Scientist: The target is an avidin/streptavidin family protein from Fulvivirgaceae bacterium BMA12: MELIGTWFNNQGYTLFIESSDNHTISGDFRFDTEKGQRRIPIEGVIAPNGKHTFSLLFSIHWSQYIASVDGYTHFCIQLTHESKGIAFDAHWIRHPDRPERKRLKKGILHFSKFDFKELSLN

The starting binder is a nanobody, numbered sequentially along its chain: QVQLVESGGSLVQPGGSLRLSCAASGRTFGIRAMGWFRQAPGKEREFVAAILWGLDIPNYADSAKGRFTLSRDNTKNTVYLQMNSLKPDDTAVYYCAASDKFTPFLRERTADYWGQGTQVTVSS

Colleague: All structures and outcomes here are computed predictions, untested by experiment.

Scientist: Is binding tighter or looser after Thr103Arg and Phe105Leu in the binder's CDR3?

Colleague: Neither, really, by prediction, so the starting design remains the parent. Thr103 hydrogen-bonds to the backbone of target Asp32, whereas arginine rests against Asp32 and Thr33. Leu105 trades phenylalanine's contacts with target Thr33 and Glu34 for Phe31. CDR2 also gains contacts, so gains and losses may cancel.

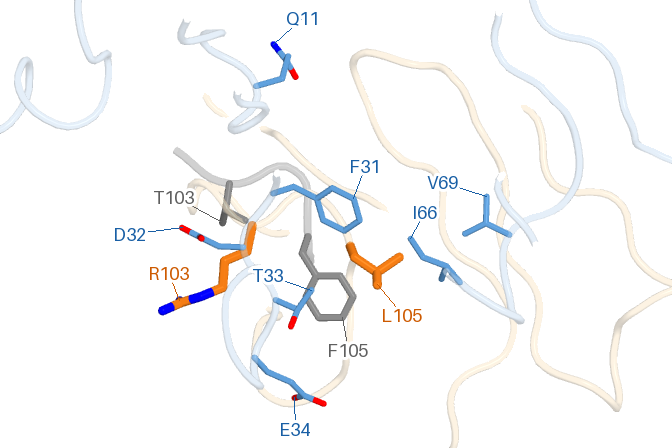
Thr103Arg and Phe105Leu near target Phe31, Asp32, Thr33 and Glu34, with old side chains gray, new ones orange and target residues blue. Throughout, dashed lines are the polar contacts of just the one model drawn; only those that persist from model to model count as bonds in the text.

Scientist: Is the Pro58Tyr variant, in CDR2, better, worse or the same as the parent?

Colleague: Predicted to be worse. Pro58 only grazes target Ser68, Val69 and Arg94, yet with tyrosine the binder cannot be placed reliably. Proline's rigid ring may help shape the loop.

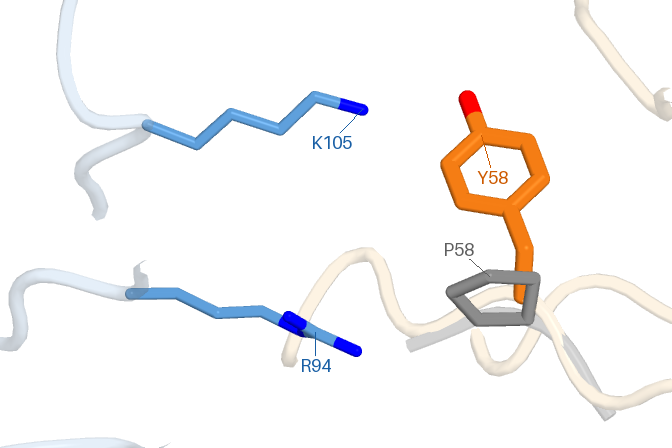
Pro58Tyr with target Arg94 and Lys105.

Scientist: True or false: Asn59Asp, also in CDR2, binds less tightly than the parent.

Colleague: False; it is predicted to bind more tightly and becomes the parent. Both side chains hydrogen-bond to target Ser68, though charged aspartate may be the stronger acceptor. The binder also shifts: its Trp53 backbone bonds to target Tyr13, and its Glu108 pairs with target Lys35 while nearing the like-charged Glu34. Binder Asp56 loses its salt bridge to target Lys105, among other losses, so the gain is hard to assign to one bond.

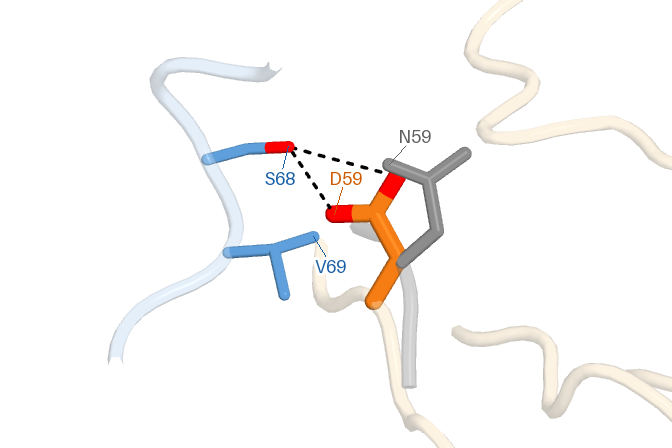
Asn59Asp with target Ser68 and Val69.

Scientist: Tighter or looser with Asp56Trp in CDR2 and Phe102Lys in CDR3?

Colleague: Much looser, as modelled, with no dependable binding position. In the parent, Asp56 lies against target Trp92 and makes a backbone hydrogen bond to Arg94, while Phe102 meets target Thr33 and Glu34. Added bulk at 56 or charge at 102 could be responsible.

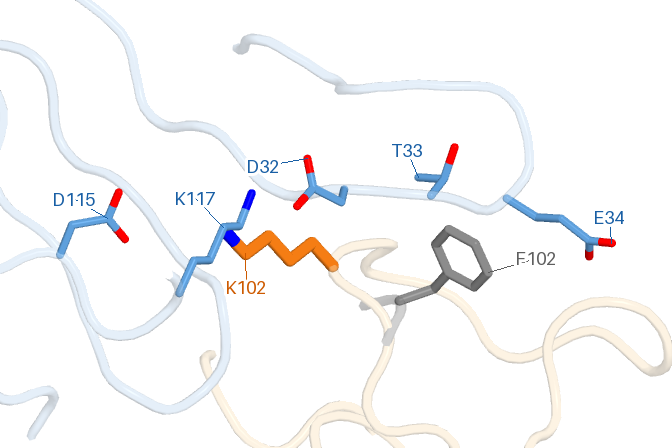
Phe102Lys near target Asp32, Thr33 and Glu34, with the variant overlaid on the parent's pose.

Scientist: Is Phe102Met better, worse or the same?

Colleague: Worse, the predictions say. Methionine sits against target Asn10, Gly12 and Phe116 instead of Thr33 and Glu34. Binder Glu108 loses its salt bridge to target Lys35, and binder Thr110 its hydrogen bond to target Glu34. The new contacts apparently do not repay those losses.

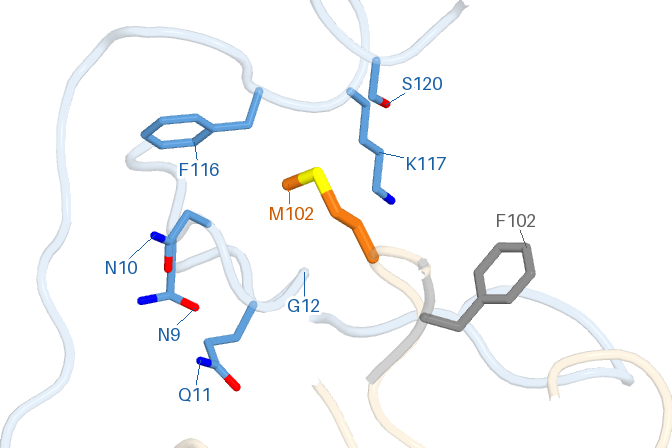
Phe102Met near target Asn10, Gly12 and Phe116, with the parent overlaid on the variant's pose.

Scientist: True or false: Leu55Gln, in CDR2, weakens binding.

Colleague: True, predicted binding is far weaker. Leu55 nestles among target Tyr13, Phe29, Trp62, Phe75, Trp92 and Leu109, a largely aromatic pocket. With glutamine, no convincing complex emerges, probably because its amide would give up water for greasy surroundings.

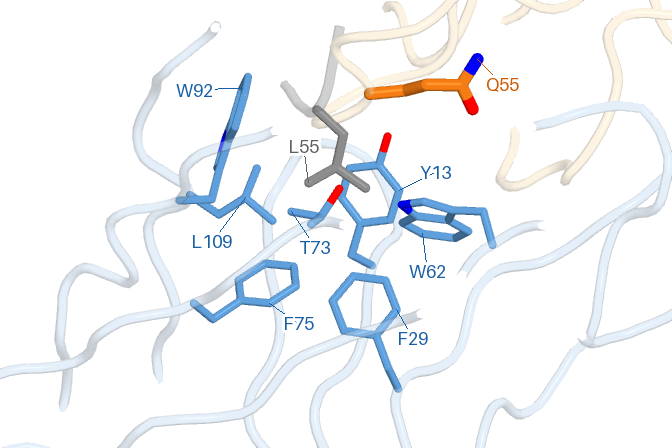
Leu55Gln among target Tyr13, Trp62, Phe75 and Trp92, with the variant overlaid on the parent's pose.

Scientist: Tighter or looser after Thr103Asn and Thr110Ala in CDR3?

Colleague: Predicted to be looser. Thr103 touches target Tyr13 and Phe31 and shares a backbone hydrogen bond with Asp32, which asparagine merely brushes. Ala110 has no hydroxyl to keep threonine's bond to target Glu34. Binder Pro104 gains contact with target Phe31, but either loss could outweigh that.

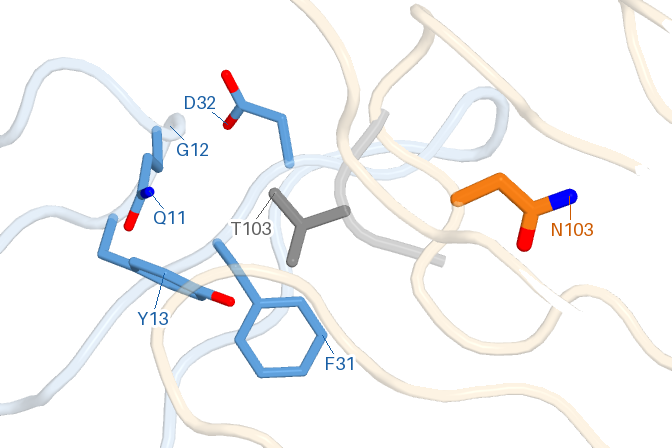
Thr103Asn with target Tyr13, Phe31 and Asp32.

Scientist: How does Leu55Phe compare: better, worse or the same?

Colleague: Far worse in the predictions, which settle on no reliable arrangement. Phenylalanine is hydrophobic like leucine, but its larger, flat ring may not fit between the target's aromatics. Together with glutamine, this suggests the pocket selects for both shape and greasiness.

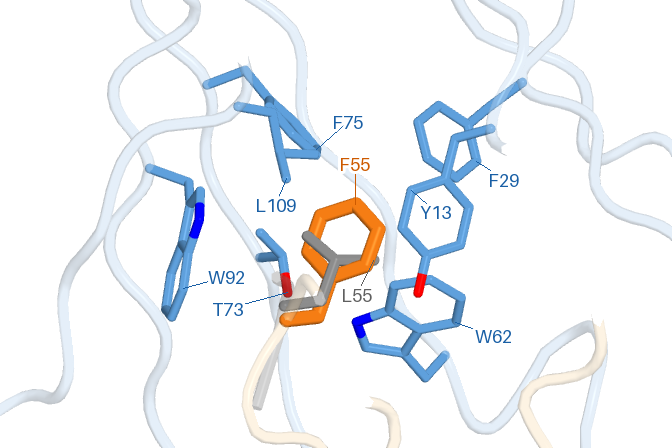
Leu55Phe among target Tyr13, Trp62, Phe75 and Trp92.

Scientist: True or false: Phe102Gly binds less tightly than the parent.

Colleague: False; modelled binding is tighter, and this variant becomes the parent. Glycine gives up the contacts with target Thr33 and Glu34 and just skims Gly12. The binder shifts, losing the Trp53 and Glu108 interactions, including the unfavorable approach to target Glu34. Binder Arg32 now bonds to the backbone of target Asn10, the binder's Gly54 backbone bonds to target Gln11, and binder Asp56 regains target Lys105. Removing the side chain may let the loops seat better.

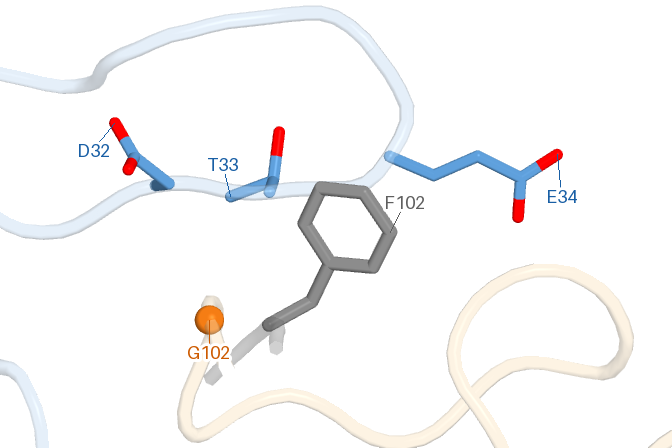
Phe102Gly with target Asp32, Thr33 and Glu34.

Scientist: Tighter or looser with Pro58Ile?

Colleague: Looser, by prediction. Isoleucine makes only glancing contact with target Ser68 and Arg94, much as proline does, so contacts explain little. Since tyrosine also fares worse, proline's backbone constraint may be what matters.

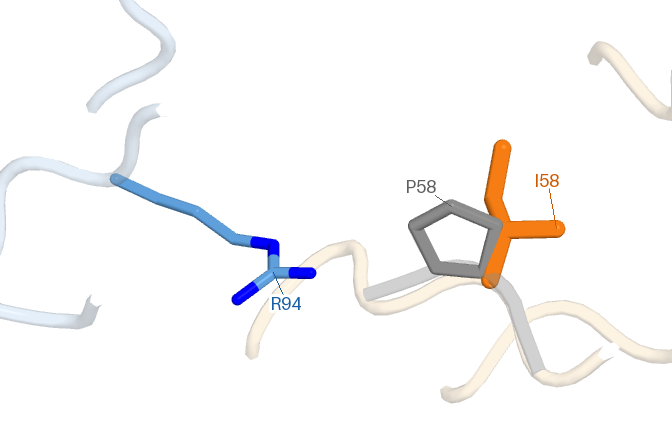
Pro58Ile with target Arg94.

Scientist: Is Leu52Lys in CDR2, together with Gly102Leu, better, worse or the same?

Colleague: Computed to be far worse. Lys52, like leucine, hardly reaches target Tyr13, while Leu102 adds contacts with target Asn10 and Phe116. The binder's Trp53 bond returns, but its Gly54 bond to target Gln11 and Asp56 bridge to target Lys105 disappear. Restored bulk at 102 may undo glycine's benefit, though a charge beside an aromatic surface could also hurt.

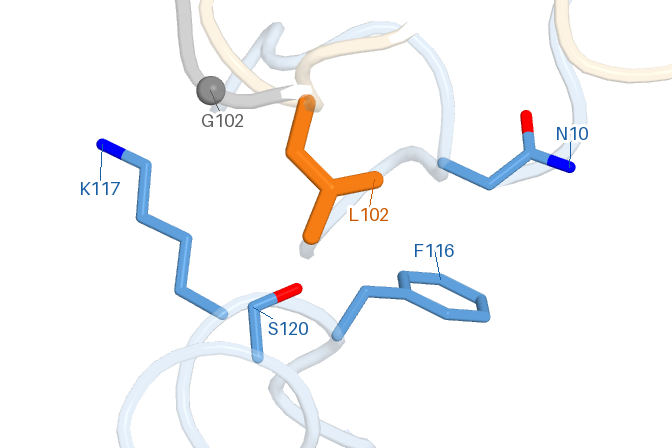
Gly102Leu near target Asn10 and Phe116, with the parent overlaid on the variant's pose.

Scientist: True or false: Leu52Phe with Ile57Leu, both in CDR2, loosens binding.

Colleague: False; predicted binding is much tighter, making this the parent. Where Leu52 scarcely meets target Tyr13, phenylalanine lies against both Tyr13 and Phe31. Leu57 keeps isoleucine's target partners, Trp62, Val69 and Arg94. Binder Arg32 and Phe105 also gain contacts with target Gly12 and Thr33, respectively. The added aromatic packing is a plausible cause, but neither substitution appears alone.

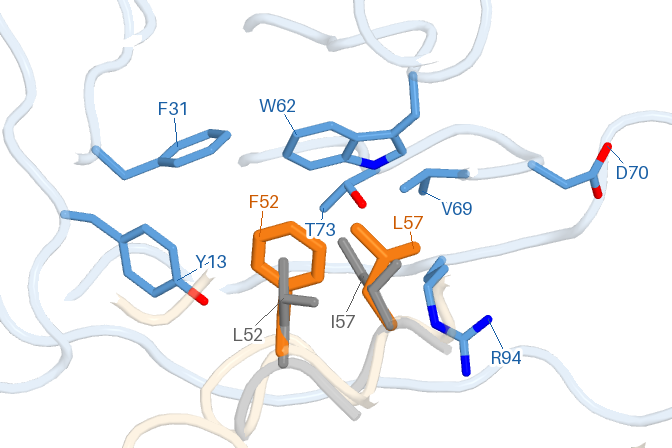
Leu52Phe and Ile57Leu with target Tyr13, Phe31, Trp62, Val69 and Arg94.

Scientist: Tighter or looser after Leu55Phe with Thr103Asp?

Colleague: Far looser in the model, and the binder's placement becomes uncertain. Leu55 fills the target's aromatic pocket, and Thr103 bonds to the backbone of target Asp32. Aspartate there might repel Asp32, but Leu55Phe alone is already damaging in an earlier parent and could account for this.

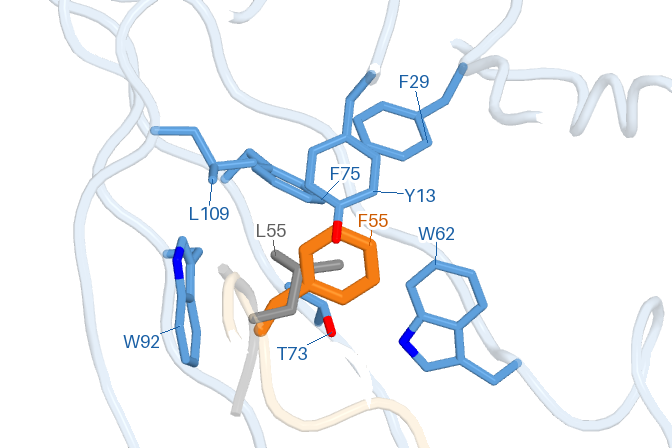
Leu55Phe with target Tyr13, Trp62, Phe75, Trp92 and Leu109.

Scientist: Is Asp59Gly better, worse or the same as the parent?

Colleague: Far worse, as predicted. Asp59 hydrogen-bonds to target Ser68 and leans on Val69, while glycine keeps only faint contact with either. In CDR1, binder Ile31 also loses its backbone bond to target Gln11, and binder Arg32 its contact with target Gly12. Aspartate may therefore steady the wider interface.

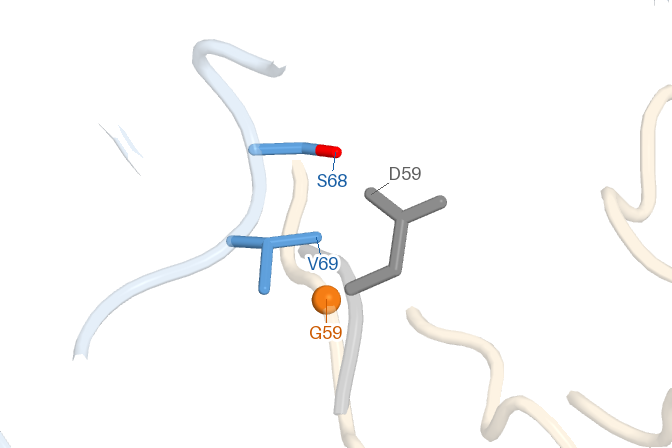
Asp59Gly with target Ser68 and Val69.

Scientist: True or false: Arg107Leu, in CDR3, binds less tightly.

Colleague: True, it is expected to bind far less tightly. Arg107 rests against target Glu34, which the shorter, uncharged leucine hardly reaches. Binder Leu55 and Leu106 gain contacts, but the same CDR1 interactions go, as does binder Phe52's contact with target Tyr13. Arginine's length and positive charge probably suit this acidic spot, although no salt bridge is modelled.

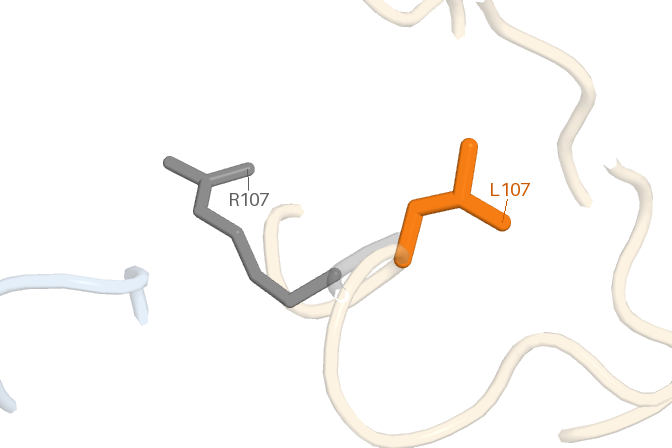
Arg107Leu, with the parent overlaid on the variant's pose and no target residue close enough to be drawn.

Scientist: Which design is best overall?

Colleague: The one carrying Leu52Phe, Ile57Leu, Asn59Asp and Phe102Gly, predicted to bind far better than the start, with a confidently modelled interface: QVQLVESGGSLVQPGGSLRLSCAASGRTFGIRAMGWFRQAPGKEREFVAAIFWGLDLPDYADSAKGRFTLSRDNTKNTVYLQMNSLKPDDTAVYYCAASDKGTPFLRERTADYWGQGTQVTVSS

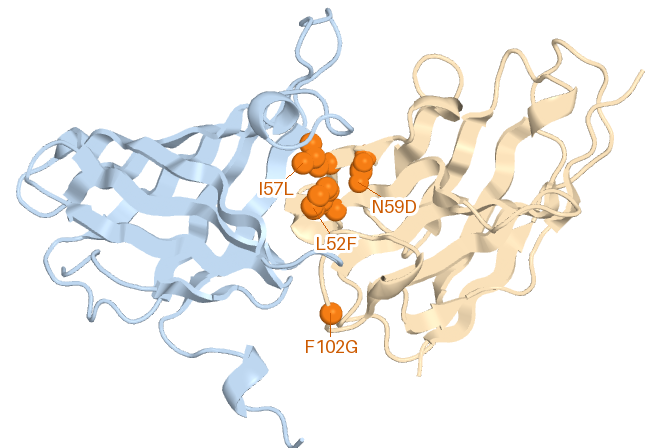
The whole final complex, with the target pale blue, the binder pale orange and side chains that differ from the start as orange spheres.

Scientist: What does this target want from a binder?

Colleague: The predictions favor a hydrophobic CDR2 core, with Leu55 in the pocket lined by target Tyr13, Trp62, Phe75, Trp92 and Leu109. Flanking it are Phe52 against target Tyr13 and Phe31, and Leu57 against target Trp62 and Val69, supported only as a pair. Polar contacts surround this core: binder Asp56 pairs with target Arg94 and Lys105, binder Asp59 bonds to target Ser68, binder Thr103 bonds to the backbone of target Asp32, and binder Arg107 reaches target Glu34.

They also favor proline at binder position 58 and glycine at 102, where the larger residues tried fare worse despite touching more of the target. They count against a polar or aromatic replacement for Leu55, removing the side chain at 59, and swapping Arg107 for a shorter hydrophobic residue.